Our target was guanyl-specific ribonuclease Sa, a bacterial enzyme that cuts RNA. The site lay along a strand near its C-terminus and the loops beside it, a surface mixing arginines with hydrophobic side chains.

The target sequence was: MRGDDRRGDAYPAFLPREAHDVLRRIAAGGPFDHRQDGSTFQNRENRLPKQPRGYYREYTVETPGSDDRGARRIVTGGDPPREYFYSDDHYRSFRRFDLAEGASR

The starting binder, a nanobody, was: QVQLVESGGGLVQAGGSLRLSCAASGRTSIFYAMGWFRQAPGKEREIVGAIDDFNGNTYYADSVRGRVTISRDYAQNTVYLQMNSLKPEDTAVYYCAATPLIIPLSSLSPSKIDYWGQGTQVTVSS

This is the structural model for those sequences.
Amino acid sequence: MRGDDRRGDAYPAFLPREAHDVLRRIAAGGPFDHRQDGSTFQNRENRLPKQPRGYYREYTVETPGSDDRGARRIVTGGDPPREYFYSDDHYRSFRRFDLAEGASR
Amino acid sequence: QVQLVESGGGLVQAGGSLRLSCAASGRTSIFYAMGWFRQAPGKEREIVGAIDDFNGNTYYADSVRGRVTISRDYAQNTVYLQMNSLKPEDTAVYYCAATPLIIPLSSLSPSKIDYWGQGTQVTVSS
């Protein structure tokens, strides 16, 4: 029994499970729950490497119990996405990650 | 799946030089920073310096500033620590470190490091 070796097993342990749903929706092209999802992340504070406008896109990761968007975000780079970053402090810091290739599982 | 392997440690006279190497293997494409920490007997592990993957910017702790240089060989996926003018207080186990966490290098601490090497002993005799 490989469990969920398709896409669920590819997620880094530091991601909250709410991020898994967002990553699946990004791969599917939507739908998303917030109007800001999929919009350009401007990277105005240069926390990430400088890239052309539109290269980075932002997505909300749900914070359970919060009545606003909270501070959790995924940022992708490239189209289709080839870089992934997670922030749990509203873009003040990021953790870089990738997704495992399905072929190895 | 990530492995960091240090080499180059040993015994050296005060005032001497030593170069440490850290070969990284596995899924290293997610690293934001690599660097070096050290732990002397009875002390907490502390940063020596770090280099980022984005621009090659470096950070050095005050205790070693001006005496060490971190460099990277992308082709061999290896990070170096060149240490000069070594002092007995530099005696420690030196650890290679890597993290995907993107924060100012000066804010790195052991708790923010995801991957560690096994460590290599540096002993500076007086």

All the structures and outcomes here came from computation, and none from an experiment. Residues are numbered straight along each chain, without an antibody numbering scheme.

In the starting model, the binder's CDR3 formed backbone hydrogen bonds with target Phe94 and Arg96. CDR1 lay against target Arg96 to Asp98, while CDR2 reached Pro49 and Arg96. Each step mutated the best binder so far, the parent.

We began in CDR3 with aspartate 114 to asparagine. The aspartate formed a salt bridge with target Arg95. Bearing this substitution, the binder was predicted to bind with about unchanged strength, and the parent stayed. The neutral asparagine only grazed Arg95, so the bridge apparently contributed little.

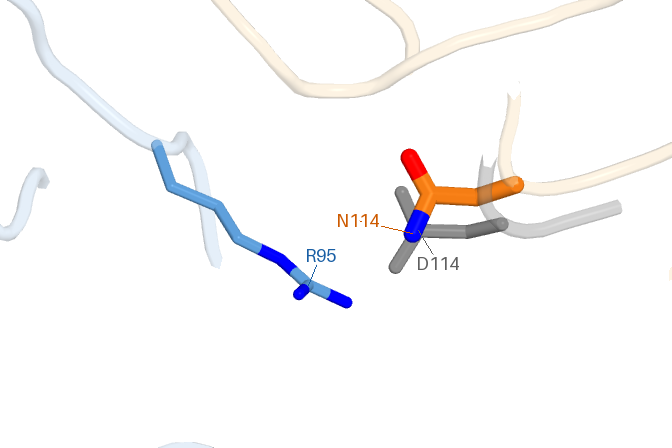
Aspartate 114 to asparagine beside target Arg95, with the old side chain gray, the new one orange and target residues blue. Each close-up shows one of several predicted models, with close polar atoms joined by dashes; the discussion ignores those that don't recur across predictions.

Next came phenylalanine 54 to leucine, in CDR2, where the ring rested on target Pro49. Predicted engagement of the target waned sharply, and the mutation was dropped. The variant could not be placed with confidence. Aromatic faces stack well on proline, and leucine probably could not supply that flat surface.

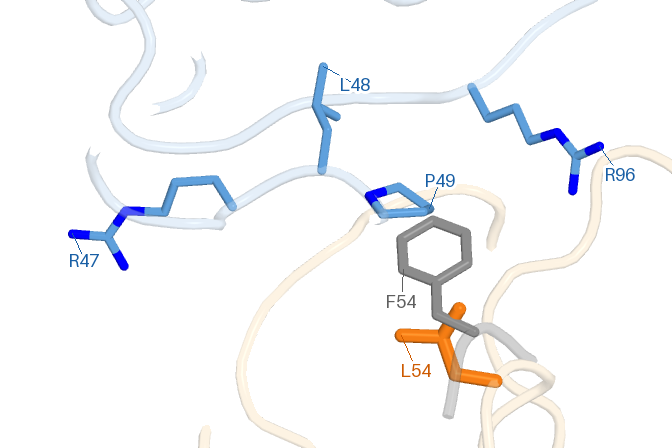
Phenylalanine 54 to leucine, with target Arg47, Leu48, Pro49 and Arg96.

Step three changed the neighbor, asparagine 55 to tyrosine. The asparagine had no lasting contact with the target. This mutation yielded a tighter binder in the model, which became the parent. The tyrosine packed on target Pro49 and hydrogen-bonded to the backbone of Lys50, while binder Ser29 gained a hydrogen bond to target Asp98. An idle position had apparently become a second aromatic grip on the proline.

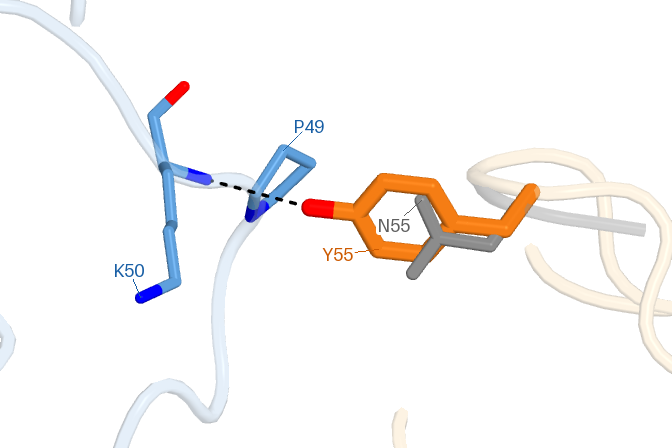
Asparagine 55 to tyrosine, with target Pro49 and Lys50.

Step four paired phenylalanine 31 to tyrosine, in CDR1, with isoleucine 102 to tyrosine, in CDR3. Phe31 hydrogen-bonded to the backbone of target Arg96, and Ile102 packed on target Phe85 and Phe94, pairing backbones with the latter. With both substitutions, the binder was expected to hold about as strongly, so neither was kept. The pose shifted. Tyr102 retained the old contacts and added target Arg47, Leu48 and Pro49, and binder Tyr55 and Ile103 also gained contacts. But Tyr31 lost its hold, and CDR1 gave up contacts with target Phe97 and Asp98. Gains and losses seemed to cancel.

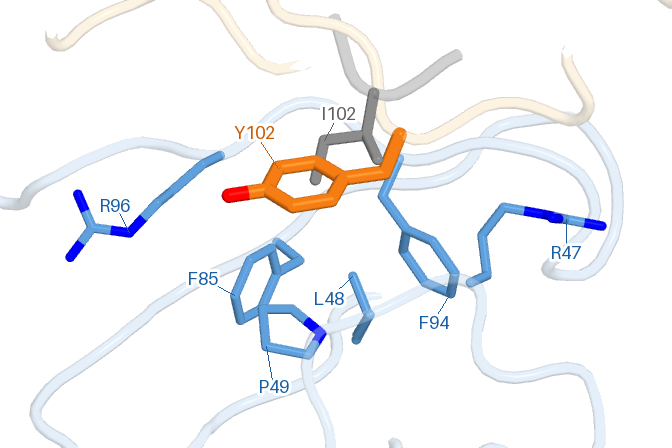
Isoleucine 102 to tyrosine, with target Arg47, Leu48, Pro49, Phe85, Phe94 and Arg96.

Then came tyrosine 55 to isoleucine with leucine 101 to histidine. The tyrosine held target Pro49 and Lys50, and the leucine, in CDR3, lay against target Arg95. Modelled engagement fell steeply, and the parent stood. No reliable pose emerged, and this step could not apportion the loss between the mutations.

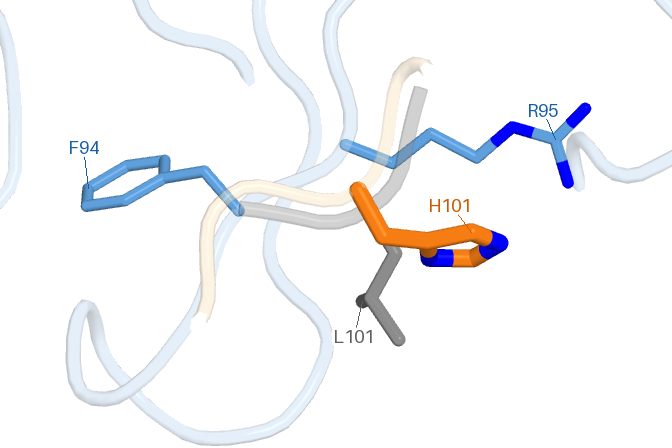
Leucine 101 to histidine, with target Phe94 and Arg95.

Step six took leucine 101 to glycine, removing the side chain that lay on target Arg95. The result was a much looser binder by prediction, and it was set aside. Glycine merely brushed target Phe94 and Arg95. An arginine's hydrocarbon stem offers a packing surface, which the leucine likely exploited, and glycine may also have made the loop floppier.

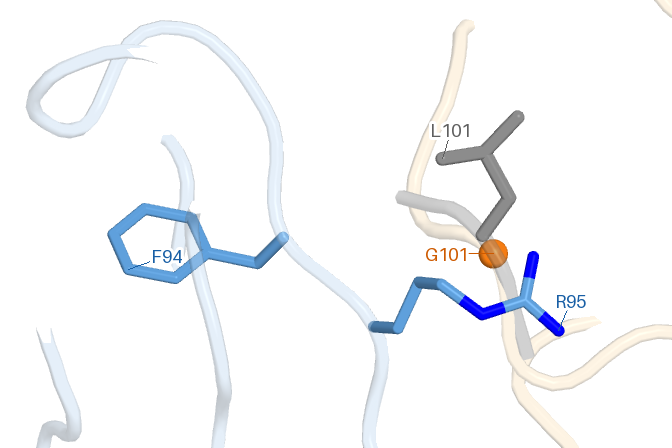
Leucine 101 to glycine, with target Phe94 and Arg95.

Step seven combined two CDR3 mutations, proline 100 to lysine and isoleucine 103 to proline. Pro100 packed and paired backbones with target Arg96, while Ile103 scarcely reached target Ser93. Carrying both, the binder was predicted to bind far less strongly, and both were discarded. It had no trustworthy pose. A new proline might have distorted the stretch that paired with the target, but neither mutation was tested alone.

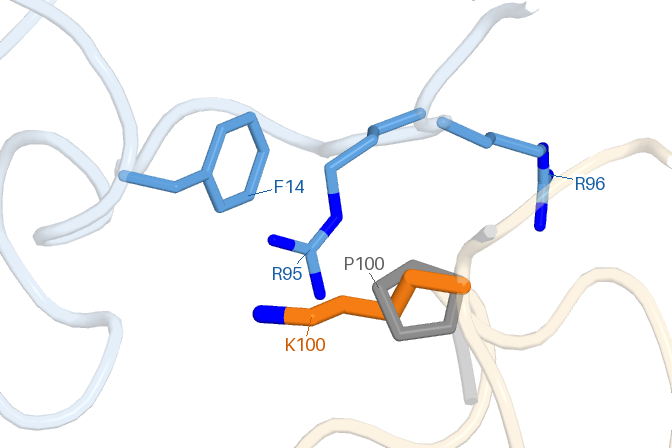
Proline 100 to lysine, with target Phe14, Arg95 and Arg96.

Next was isoleucine 102 to valine, at the residue packed against target Phe85 and Phe94. Computed engagement weakened, and the isoleucine stayed. Valine preserved the backbone bond and packing with Phe94 but lost Phe85. Being one carbon shorter, it was probably too small to span both rings.

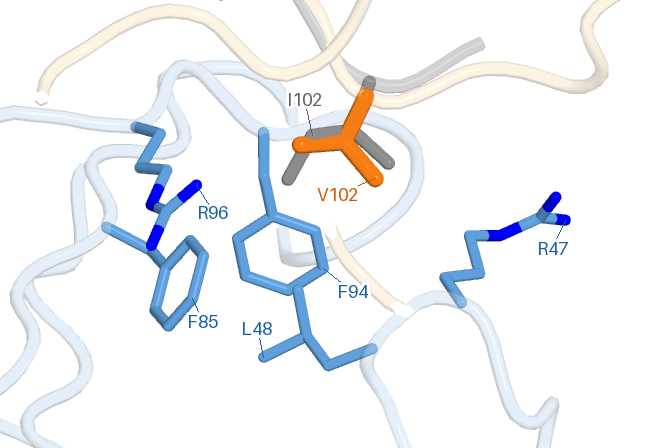
Isoleucine 102 to valine, with target Arg47, Leu48, Phe85, Phe94 and Arg96.

Step nine was proline 100 to arginine, at the position paired with target Arg96. Applied to the parent, it gave a tighter predicted binder and was carried forward. The arginine kept the backbone pairing, added another hydrogen bond to the Arg96 backbone, packed on target Phe14, Arg95 and Arg96, and formed a salt bridge with target Glu101. That reach apparently outweighed losing the bridge between binder Asp114 and target Arg95. The earlier lysine had been positive too, but it came with a proline and lacked arginine's broad hydrogen-bonding head.

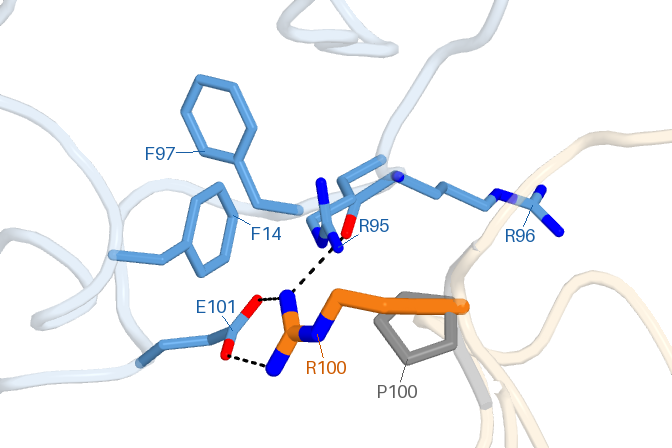
Proline 100 to arginine, with target Phe14, Arg95, Arg96, Phe97 and Glu101.

Step ten moved to CDR1 with isoleucine 30 to leucine. The isoleucine nestled against target Phe97, Asp98 and Glu101. Bearing the leucine, the binder was modelled as binding less strongly, and the parent remained. Leucine touched the same residues. Binder Asp114 regained its salt bridge, while binder Asp53 lost its own with target Arg96. The different branching may have fitted less well, though the contacts gave no clear explanation.

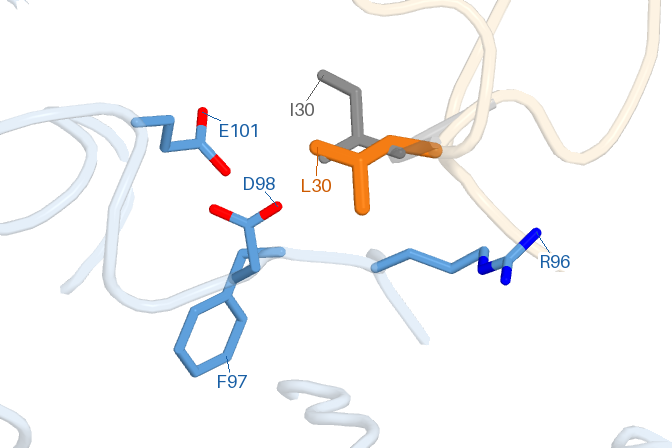
Isoleucine 30 to leucine, with target Arg96, Phe97, Asp98 and Glu101.

Step eleven joined asparagine 57 to aspartate, in CDR2, with proline 104 to lysine, in CDR3. The asparagine had no stable contact, and the proline just skimmed target Arg47. Predicted engagement waned, and the pair was dropped. Neither new residue held the target, so the contacts left the loss unexplained.

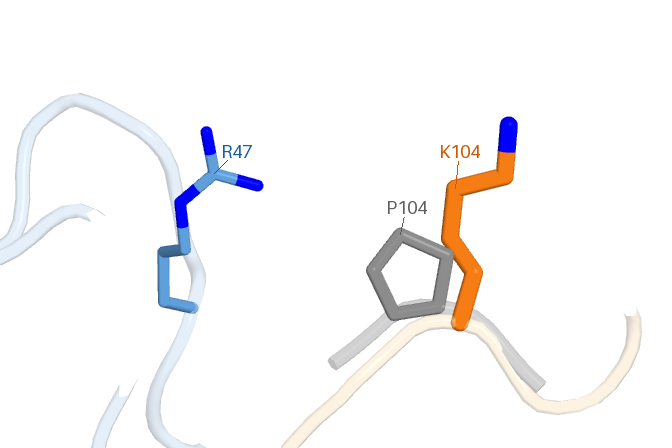
Proline 104 to lysine, with target Arg47.

Then came isoleucine 30 to glutamate, again at the side chain against target Phe97, Asp98 and Glu101. This yielded a far looser binder in the model and was not kept. The glutamate still packed on Phe97 and Asp98 and bonded to the Asp98 backbone, but it put a negative charge beside that aspartate. Binder Arg27 lost its salt bridge to Asp98, and binder Arg100 lost some of its grip on target Arg95 and Arg96. In this pose, repulsion plausibly contributed.

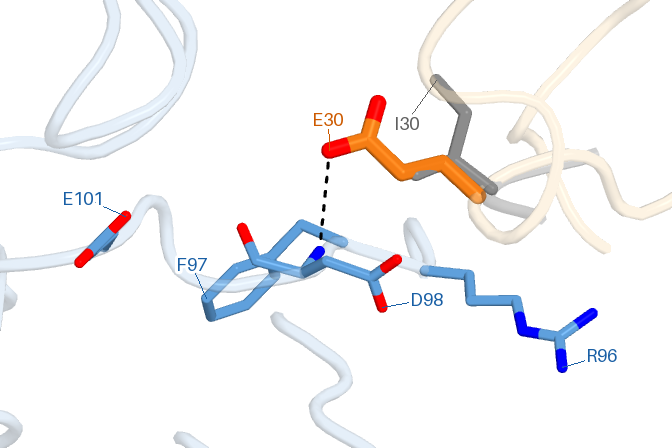
Isoleucine 30 to glutamate, with target Arg96, Phe97, Asp98 and Glu101.

Step thirteen was leucine 101 to phenylalanine, at the contact with target Arg95. With this substitution, the binder was expected to bind less strongly, so leucine stayed. The ring still packed on Arg95, leaving no obvious cause. Taken with the glycine, it suggested a preference for a medium-sized aliphatic side chain.

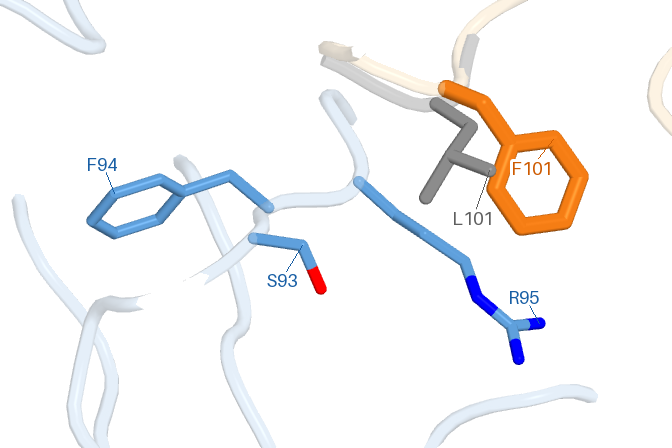
Leucine 101 to phenylalanine, with target Ser93, Phe94 and Arg95.

Next came tyrosine 32 to phenylalanine, at a CDR1 position with no persistent target contact. Modelled engagement remained about the same, and the parent was retained. Phenylalanine also stayed clear of the target, so the hydroxyl seemed dispensable.

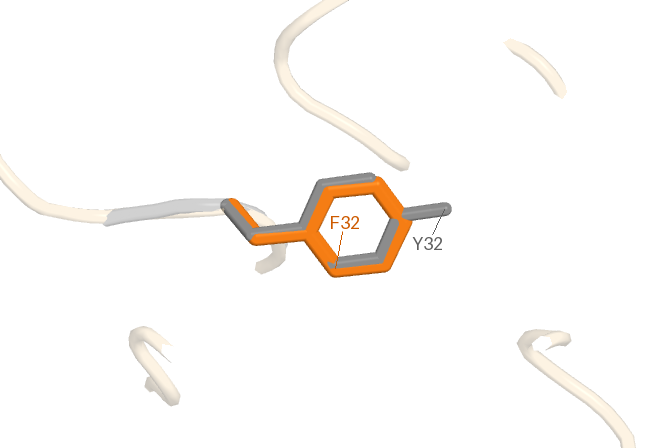
Tyrosine 32 to phenylalanine, with no target residue near enough to draw.

Step fifteen tried asparagine 57 to aspartate alone, at a residue lying off the interface. It yielded a binder predicted to be roughly equivalent to the parent, which stayed. The aspartate made no lasting contact either. That pointed to Lys104 as the likelier liability in step eleven, perhaps through losing proline's rigidity.

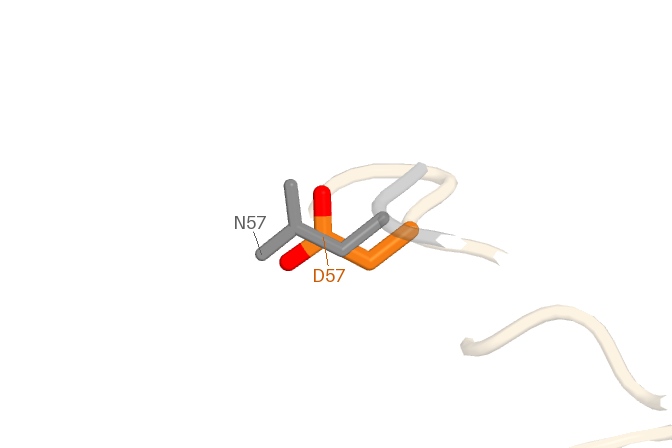
Asparagine 57 to aspartate, with no target residue near enough to draw.

Step sixteen was isoleucine 30 to glutamine, once more facing target Phe97, Asp98 and Glu101. Bearing glutamine, the binder was computed to bind much less strongly, and the mutation was discarded. Only the Phe97 contact survived, and binder Arg100 lost a hydrogen bond to the target Arg96 backbone. Since glutamine is neutral, charge was probably not the whole story with glutamate. This pose seemed to need isoleucine's shape and hydrophobicity.

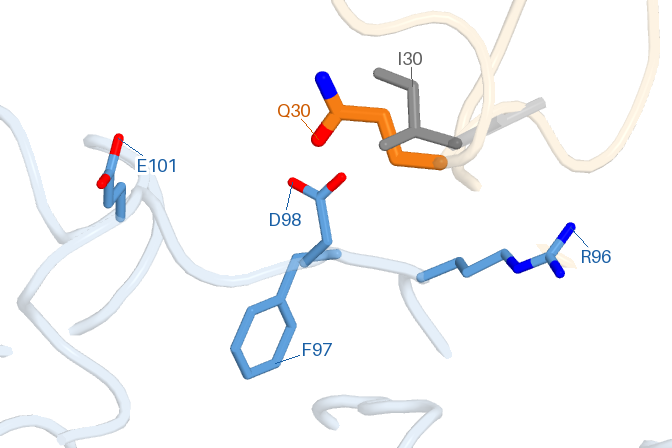
Isoleucine 30 to glutamine, with target Arg96, Phe97, Asp98 and Glu101.

Step seventeen combined isoleucine 30 to glutamate with proline 104 to lysine. The isoleucine sat on target Phe97, Asp98 and Glu101, and the proline lightly touched target Arg47. Predicted engagement intensified, and this variant became the parent. The pose shifted. Glu30 came away from the target, and Lys104 only brushed target Arg47 and Arg92. Binder Arg27 lost its bridge to target Asp98, and binder Phe31 and Asp53 let go of target Arg96. In exchange, binder Phe54 packed on target Leu48, while binder Tyr55 reached target Asn46 and bonded to the Leu48 backbone. Each mutation had appeared in a weaker predicted binder before, so the gain seemed to belong to the pair and its new pose, which relied more on CDR2.

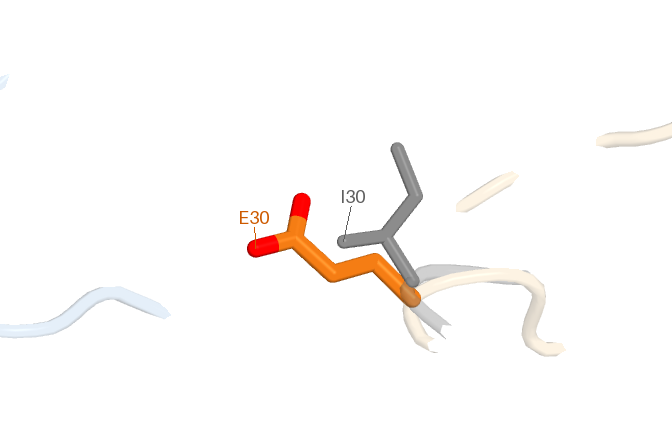
Isoleucine 30 to glutamate, with the old binder laid onto the new pose and no target residue near enough to draw.

Step eighteen was tyrosine 55 to isoleucine. The tyrosine now packed on target Asn46, Pro49 and Lys50 and hydrogen-bonded to the backbones of Leu48 and Lys50. This mutation yielded a far looser predicted binder, and the tyrosine stayed. Isoleucine made no steady contact, probably because it had neither the ring nor the hydroxyl. The same mutation may have contributed to the loss in step five.

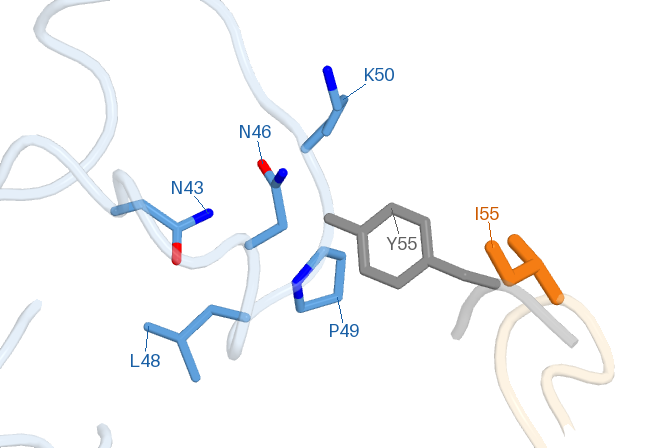
Tyrosine 55 to isoleucine, with target Asn43, Asn46, Leu48, Pro49 and Lys50.

The best design was therefore the one from step seventeen, carrying Glu30, Tyr55, Arg100 and Lys104. It was predicted to bind far better than the start, with a confidently modelled interface.

Its sequence was: QVQLVESGGGLVQAGGSLRLSCAASGRTSEFYAMGWFRQAPGKEREIVGAIDDFYGNTYYADSVRGRVTISRDYAQNTVYLQMNSLKPEDTAVYYCAATRLIIKLSSLSPSKIDYWGQGTQVTVSS

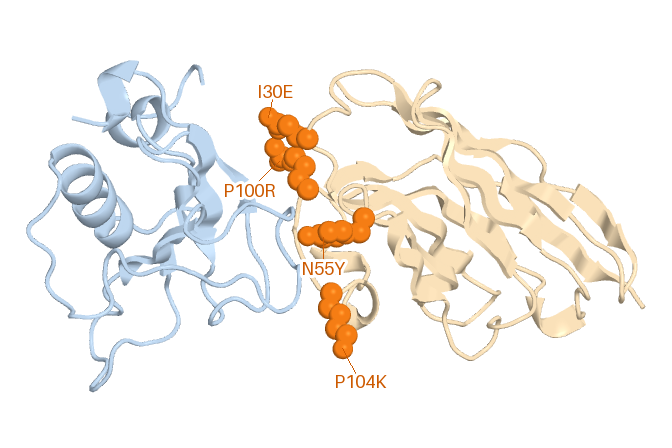
The whole final complex, with the target pale blue, the binder pale orange and the side chains that differ from the start as orange spheres.

So what did this target want? The predictions favored two CDR2 aromatics on the target loop around Pro49: phenylalanine at 54, and tyrosine at 55 to both pack and bond to the backbone. In CDR3 they favored leucine at 101, against target Ser93 and Arg95, and a hydrophobic side chain at least as large as isoleucine at 102, covering target Phe85 and Phe94 and pairing with the Phe94 backbone. Binder Ile103 added packing on target Ser93.

Other preferences depended on context. Arginine at 100 was favored in the earlier pose, but ended up near the like charge of target Arg95 without its bridge to Glu101. Binder Asp114 again bridged to Arg95, though that bond had seemed dispensable at the start. Position 30 favored isoleucine while CDR1 lay on the target, and glutamate only alongside Lys104 in the shifted pose. The predictions argued against aliphatic replacements at 54 and 55, glycine or phenylalanine at 101, a smaller residue at 102, and a polar residue at 30 on its own.